# Mutating a minibinder against a nuclear transport factor 2 family protein

The target is a nuclear transport factor 2 family protein from Actinomycetes.

Target sequence: MDTYSVIRDAELALLSPAVRGDADRLRALLHPEFVEIGRSGRRWTREEILGALVNEESSETPTVDDWQFTDLADGLTLVTYLIRGDERDSRHSSLWDTSTGAPVMRFHQGTVVAGRHPASGSRHSGRSTGPFESG

Starting minibinder: MLETFKEIIKSSPSKEEALRKIREELAPYFSEETLNRIMKKLKNKPVEELEEILRQVIDYMDASSMGNIYIPKSFFQ

Here is the predicted structure of the unmutated complex.
């Protein structure tokens, strides 16, 4: 199994109700020094996230697409993906350490994809794209 | 974000004005339907309970490393 498939499966496990309710499995997937920057801008430690997740009412695993993987160094992969959410879509970035053989997440940040659908702003309406994306 | 809510609650001349500002802060994160439900809960609670309720909303926004925004039904009743 290639490294990217292992990492993708680990991301999906972290999104699943079964893993989110299991502190031992969460600790296996999150580095002791793990940090998350939440959608609110709050910084969360591993233990803070564990506390929030274990008490969370379960929800279905969300739809995830637009996976991208970048090798930053041997055993270190940057992952980005899109969560198709009921409230808002969000884009996520995570750093995965596979240097010991098992995937362990070192960092995660989720960012809301713009939720204002009506054209409310006027000055900032430039929809032109850069050379990498026609968007 | 929680500190912004605490300042809004402290500095606003009325609960109605505080709630209007709080709604504006939350709007980027929730559908109109969910936002209306959150605001209804805040409106129906005394001012001294608002901070704790908003802390829970923030936790739902931020929960998990791959968090989907999900507010459980039990939060609304």
């Amino acid at each position: 199994m290639d490294t990217y498939s292992v990492i993708r499966d680990a991301e999906l496990a972290l999104l699943s109700p079964a893993v989110r309710g299991d502190a031992d499995r969460l600790r296996a997937l999150l580095h002791p020094e793990f940090v998350e920057i939440g959608r609110s801008g709050r910084r969360w430690t591993r233990e803070e996230i564990l506390g929030a997740l274990v008490n969370e009412e379960s929800s279905e695993t969300p739809t995830v697409d637009d996976w991208q993987f970048t090798d930053l160094a041997d055993g270190l992969t940057l992952v980005t993906y899109l969560i198709r959410g009921d409230e808002r879509d969000s884009r996520h970035s995570s750093l995965w350490d596979t240097s010991t053989g098992a995937p362990v997440m070192r960092f995660h940040q989720g960012t809301v994809v713009a939720g204002r659908h009506p054209a409310s702003g006027s000055r900032h309406s430039g929809r032109s794209t850069g050379p990498f994306e026609s968007g | 974000m929680l500190e912004t809510f605490k300042e809004i609650i402290k500095s606003s001349p009325s609960k109605e004005e505080a709630l209007r500002k709080i709604r504006e802060e939350l709007a980027p994160y929730f559908s109109e339907e969910t936002l209306n439900r959150i605001m209804k809960k805040l409106k129906n609670k005394p001012v001294e309970e608002l901070e704790e309720i908003l802390r829970q909303v923030i936790d739902y926004m931020d929960a998990s490393s791959m968090g989907n925004i999900y507010i459980p039904k039990s939060f609304f009743q």

Nothing here is measured: every structure and outcome is a computer prediction.

## Round 1: S65E + I69S

The binder's Ser65 hydrogen-bonds through its backbone to target His108, and its Ile69 rests against target Arg39 and Glu87. What do an added acid and a smaller side chain do?

Prediction: The variant underperforms the starting design in silico. Glu65 reaches target Glu36, Arg39, His108 and Gly110, but Ser69 keeps only Glu87, and binder Met61 loses its bond to Arg39. Weaker support around Arg39 may outweigh the gains.

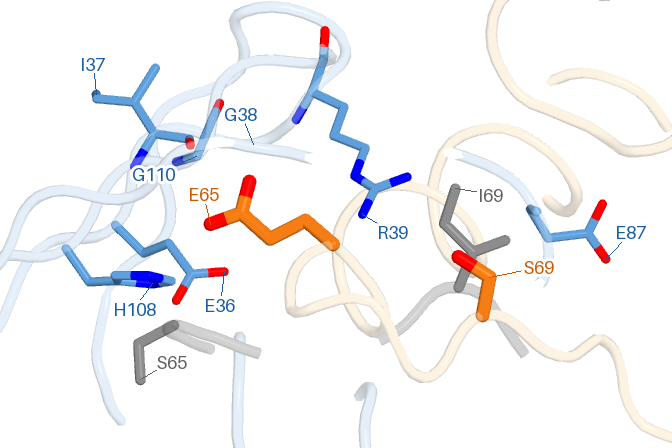
S65E + I69S near target Glu36, Arg39, Glu87 and His108, with old side chains gray, new ones orange and target residues blue. These views use one predicted model apiece and draw its polar contacts as dashes; a bond that most other predictions lack is treated as absent in the text.

## Round 2: P28A + T34V + Y70M

In the binder, Pro28's backbone bonds to target Arg88, Thr34 hydrogen-bonds to target Glu87, and Tyr70 leans on target Ser59. How do these replacements fare?

Prediction: In silico, they underperform the running best. Ala28 and Met70 preserve the old contacts, while Val34 lets go of Glu87. Valine has threonine's shape without its hydroxyl, a plausible cause of the decline.

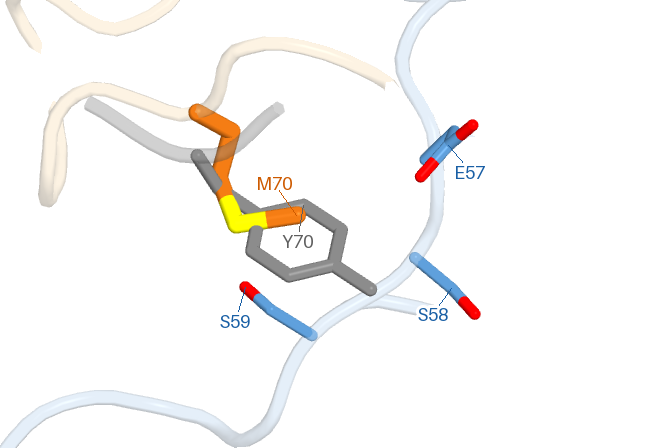
Y70M beside target Glu57, Ser58 and Ser59.

## Round 3: M61F + I69M + Y70R

Binder Met61 touches target Ser40 and bonds through its backbone to target Arg39. Binder Ile69 and Tyr70 still have their original partners. Will reshaping all three help?

Prediction: This combination underperforms in silico. Phe61 adds contact with target Arg39 and Val112, Met69 trades target Glu87 for Arg88, and Arg70 stays on target Ser59. The contacts offer no clear explanation.

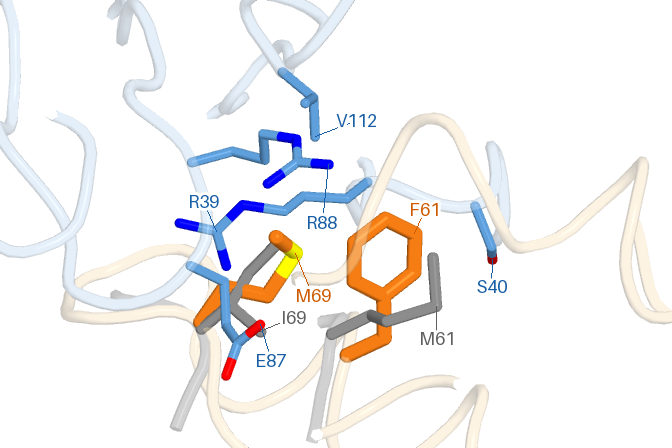
M61F + I69M among target Arg39, Ser40, Glu87, Arg88 and Val112.

## Round 4: S31Y + S65Y + P72Y

On the binder's loops, Ser31 hydrogen-bonds to target Glu87, Ser65 bonds to target His108, and Pro72 lies against target Glu57. What happens when each becomes tyrosine?

Prediction: The design underperforms by a wide margin in silico and cannot be placed reliably on the target. Large rings may crowd sites that held small residues, though no single mutation can be blamed.

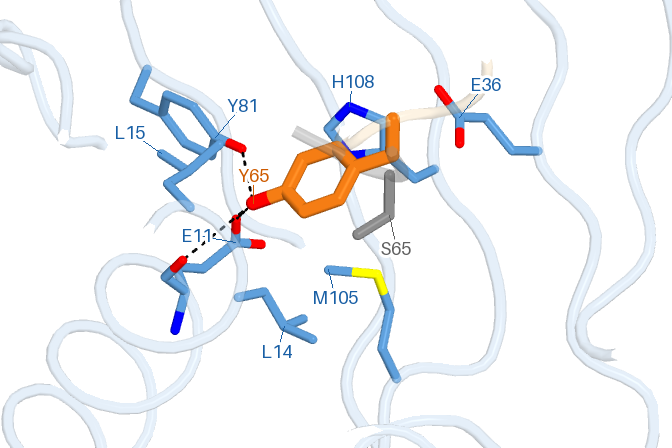
S65Y with target Leu14, Leu15, Glu36 and His108.

## Round 5: P13G + S31Q

Binder Pro13 sits in a loop with no lasting hold on the target, whereas binder Ser31 bonds to target Glu87 through both backbone and side chain. How do glycine and glutamine compare?

Prediction: The pair outperforms the starting design in silico and becomes the running best. Gln31 keeps the backbone bond, lies against Glu87 and hydrogen-bonds to that residue's backbone. Its longer, neutral side chain probably suits this loop, although Gly13, still out of contact, could contribute indirectly.

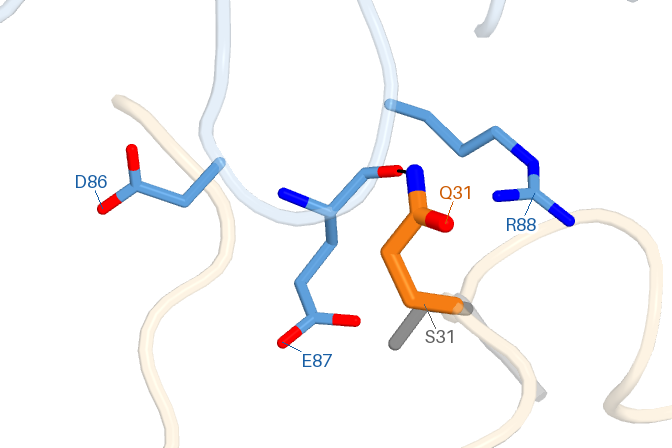
S31Q beside target Asp86, Glu87 and Arg88.

## Round 6: K73Y + S74G

Near the binder's end, Lys73 grazes target Glu57 and Ser74 hydrogen-bonds to it. What follows from changing both?

Prediction: The result underperforms the running best in silico. Tyr73 remains peripheral and Gly74 loses the bond. Removing both a hydroxyl and a positive charge probably makes this tail a poorer partner for the acid.

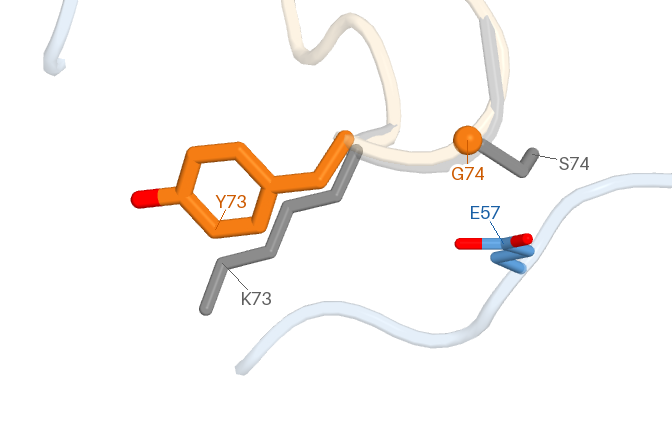
K73Y + S74G near target Glu57.

## Round 7: M61Q + D62E

In the binder's fourth helix, Met61 meets target Arg39 and Ser40. Its neighbor Asp62 nestles against target Gly38 and hydrogen-bonds to the backbones of Arg39 and Ser40 and the side chains of Ser40 and Trp44. How do a polar residue and a longer acid perform here?

Prediction: They underperform severely in silico, leaving no trustworthy binding arrangement. Glutamate's extra carbon may push the charge beyond its partners, but Gln61 could share responsibility.

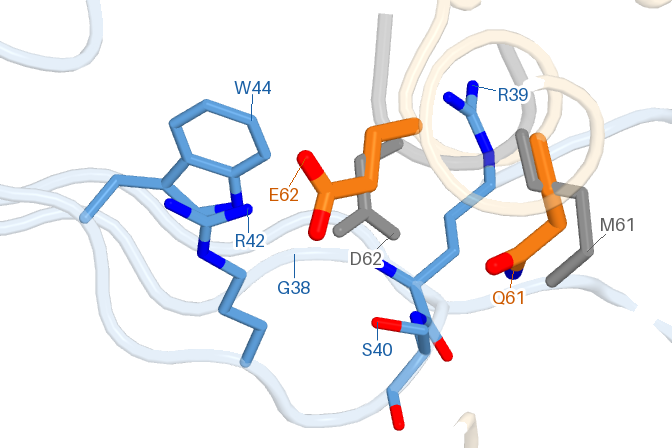
M61Q + D62E laid onto the earlier design's pose, near target Gly38, Arg39, Ser40 and Trp44.

## Round 8: D62N + S64A

Binder Asp62 bonds to target Arg39, Ser40 and Trp44, while binder Ser64 has no regular partner. What if the acid becomes an amide of the same size, and the serine an alanine?

Prediction: In silico, the variant underperforms heavily. Ala64 gains a backbone bond to Arg39, but Asn62 bonds only to Ser40 and merely touches Trp44. Together with round 7, this suggests that the site needs both aspartate's length and its carboxylate, which accepts hydrogen bonds on either oxygen.

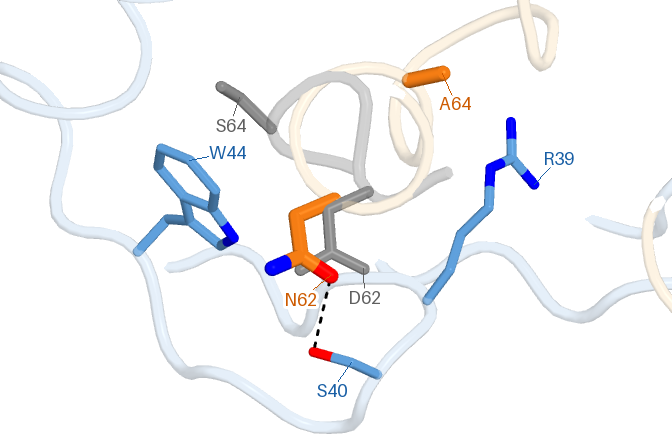
D62N + S64A beside target Arg39, Ser40 and Trp44.

## Round 9: M1Y + P28Q + A63W

Binder Met1 touches target Ser40, and the backbones of binder Pro28 and Ala63 bond to target Arg88 and Arg20, respectively. What does extra bulk bring?

Prediction: The bulkier design underperforms greatly in silico. Those contacts persist and Trp63 adds target Trp44 and Ala52, while binder Gln31 loses its bond to target Glu87's backbone. Tryptophan may be too large here, but the contacts do not explain so steep a drop.

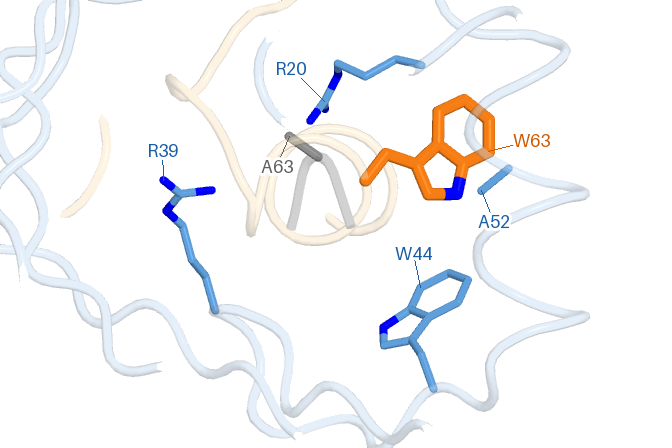
A63W among target Arg20, Arg39, Trp44 and Ala52.

## Round 10: Q31R + T34R

Binder Gln31 and Thr34 both hydrogen-bond to target Glu87. How does that acid respond to a pair of arginines?

Prediction: The pair underperforms the running best by far in silico. Neither forms a salt bridge: Arg31 retains contact and its backbone bond, and Arg34 disengages. Binder Phe30 and Ile69 also leave Glu87. Hydrogen-bond geometry seems to matter more here than opposite charge.

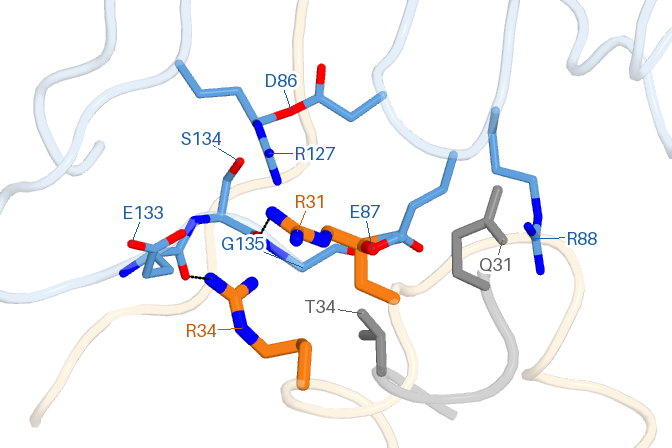
Q31R + T34R near target Asp86, Glu87 and Arg88.

## Round 11: M1Q + M66D

Binder Met1 rests on target Ser40. Binder Met66 lies against target His108 and bonds through its backbone to target Arg20. Can polar residues stand in for these methionines?

Prediction: The variant underperforms sharply in silico. Gln1 only brushes Ser40, Asp66 touches Arg20 without bonding, and binder Ser65 loses its bond to His108. A charge may be poorly accommodated at position 66, though Gln1 could also contribute.

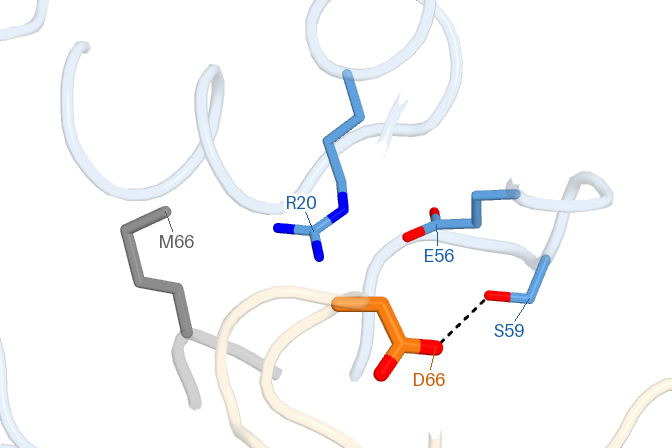
M66D near target Arg20, Glu56 and Ser59.

## Round 12: S65E + M66V

In the running best, binder Ser65 hydrogen-bonds to target Glu36 and, through its backbone, to target His92 and His108. Binder Met66 meets target Arg20 and His108. How does glutamate fare beside valine?

Prediction: Together they underperform in silico. Val66 finds target Leu14 and Leu15 but loses the Arg20 bond, and Glu65 puts its negative charge next to Glu36. Repulsion is a plausible cost, consistent with round 1, where Glu65 also meets Glu36.

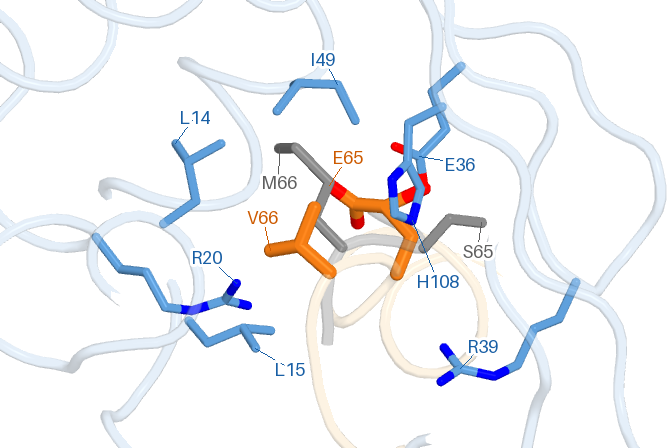
S65E + M66V among target Leu14, Leu15, Glu36 and His108.

## Round 13: M1H + I69H

Binder Met1 contacts target Ser40, and binder Ile69 spans target Arg39 and Glu87. What does histidine do in each place?

Prediction: A large decline follows, with the variant underperforming in silico. His1 hardly reaches Ser40. His69 keeps its partners, but binder Met61 loses its Arg39 bond and binder Asp62 leaves target Gly38. The rings may unsettle the neighboring interface.

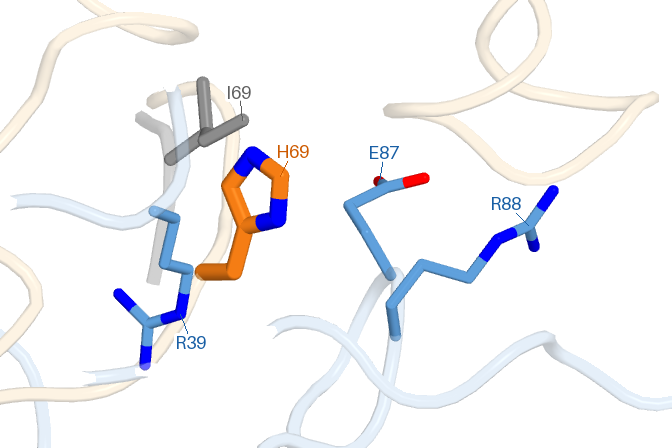
I69H beside target Arg39, Glu87 and Arg88.

## Round 14: L2E + A63V + M66G

Binder Leu2, in the first helix, makes no lasting target contact. The backbones of binder Ala63 and Met66 bond to target Arg20, and Met66 also touches target His108. What comes of an acid, a branched side chain and a glycine?

Prediction: This set outperforms the running best in silico and is carried forward. The binder shifts, and Val63 settles against target Trp44, Ile49, Ala52 and Leu53. Glu2 skims target Arg42, Gly66 makes only faint contacts, and binder Ser65 exchanges its former partners for target Glu56. Valine probably fits the hydrophobic patch while glycine frees the loop, but their effects cannot be separated.

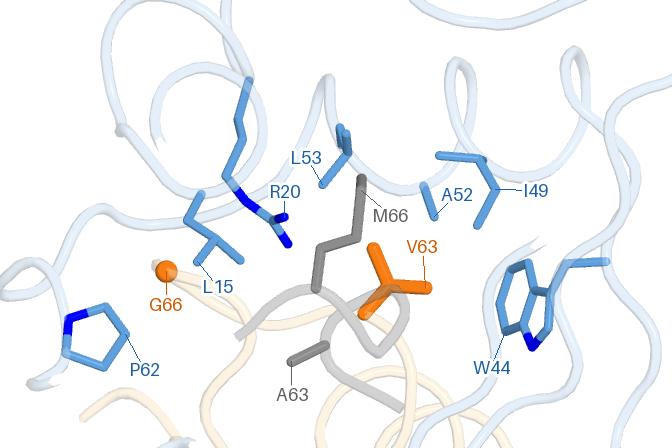
A63V + M66G among target Arg20, Trp44, Ile49, Ala52 and Leu53.

## Round 15: D59E + N68Q

Binder Asp59 forms a salt bridge with target Arg42 and touches target Trp44. Binder Asn68 has only glancing contacts, including target Gly85 and Asp86. What does one more carbon in each side chain change?

Prediction: The lengthened pair outperforms in silico, giving a new running best. Glu59 gives up the salt bridge but lies against Trp44 and target Ala52. Gln68 rests on Gly85 and hydrogen-bonds to Asp86's backbone. Added reach at either position may explain the gain.

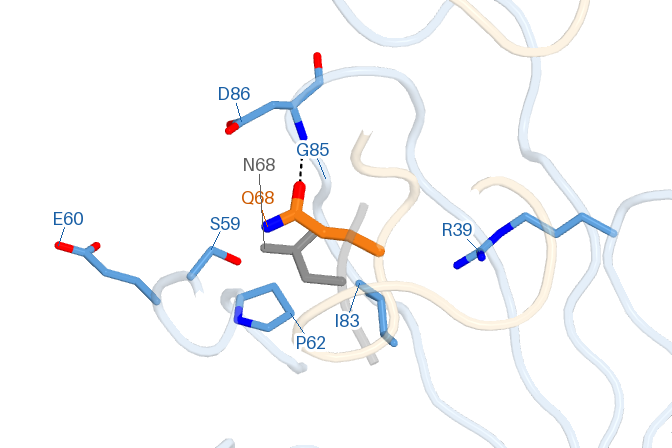
N68Q near target Ile83, Gly85 and Asp86.

## Round 16: E33S + G66W

Binder Glu33, in the third helix, does not engage the target, and binder Gly66 lightly brushes target Leu15, Arg20 and others nearby. What do serine and tryptophan bring?

Prediction: Against the running best, they underperform in silico. Ser33 stays out of contact, while Trp66 meets target Leu15, Leu30, Phe34, Leu53, Met105 and His108. Binder Ser65 loses its hydrogen bonds to target Ser59, so accommodating the ring may distort the loop.

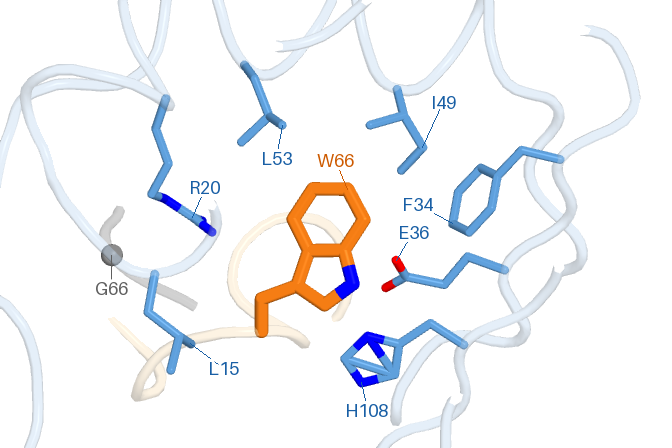
G66W among target Leu15, Phe34, Leu53 and His108.

## Round 17: F5L + Q56K

Binder Phe5 and Gln56 sit in the first and fourth helices without regular target partners. Does changing them matter?

Prediction: The variant roughly matches the running best in silico and is not kept. Neither new side chain engages the target. Backbone bonds appear from binder Met1 to target Ser40 and binder Val63 to target Arg20, without evident benefit.

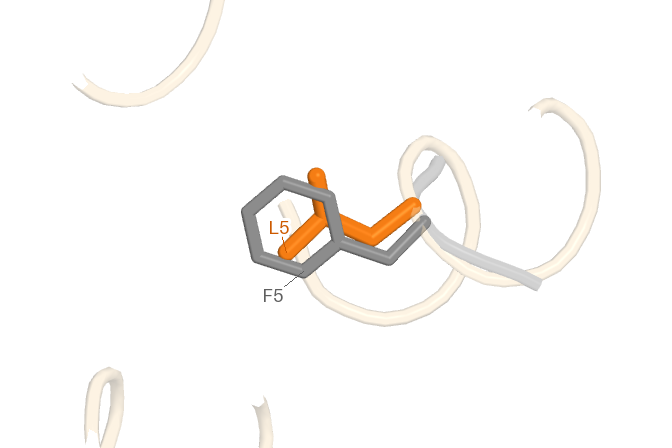
F5L, with no target residue close enough to draw.

## Round 18: F5L + K40E

Binder Lys40, in the third helix, lacks a target partner, as does binder Phe5. What does a charge reversal do alongside the leucine?

Prediction: Performance in silico is essentially level, and the running best stands. Both positions remain off the interface, which probably explains their tolerance.

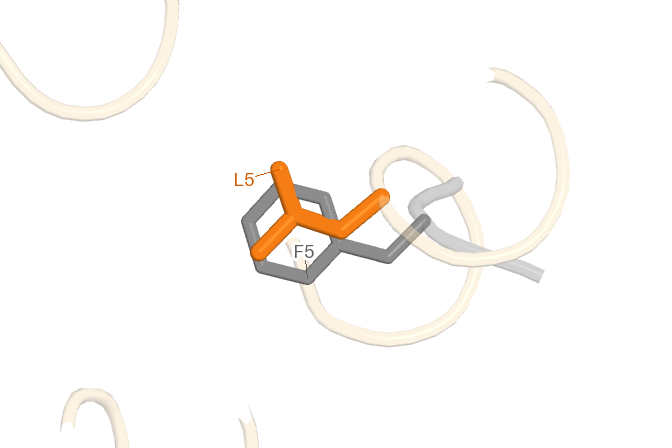
F5L, with no target residue near enough to show.

## The best design

The overall best comes from round 15 and carries L2E + P13G + S31Q + D59E + A63V + M66G + N68Q. It far outperforms the starting design in silico, with a confidently predicted interface.

Final sequence: MEETFKEIIKSSGSKEEALRKIREELAPYFQEETLNRIMKKLKNKPVEELEEILRQVIEYMDVSSGGQIYIPKSFFQ

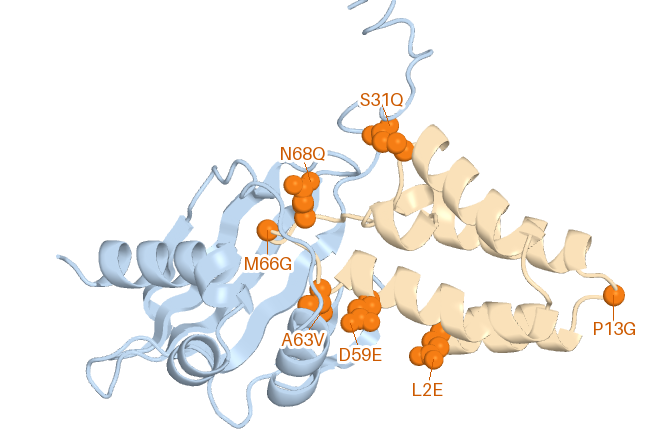
The final complex, with the target pale blue, the binder pale orange and side chains that differ from the start as orange spheres.

## What this target wants

Because mutations come in groups, these preferences are inferences. The predictions favor aspartate at binder position 62, bonded to target Arg39, Ser40 and Trp44; variants with glutamate or asparagine fare far worse. Next to it, they favor a compact hydrophobic residue, Val63, against target Trp44, Ile49, Ala52 and Leu53, with binder Glu59 alongside.

At the target's Gly85 to Arg88 loop, they favor neutral hydrogen-bonding side chains: binder Gln31, Thr34 and Gln68. The backbones of binder Ala27, Pro28 and Phe30 hold target Arg88, while binder Ile69 spans target Arg39 and Glu87. Small residues, Ser65 and Gly66, seem to suit the binder's long loop, and its Ser74 supplies a hydroxyl to target Glu57. Binder Met1 and Met61 stay against target Ser40 in every improved design.

The predictions argue against arginines at binder positions 31 and 34, acids at 65 or 66, and large rings at 63, 65 or 66. A side chain that touches more of this target can still belong to a poorer design, especially when nearby hydrogen bonds are lost.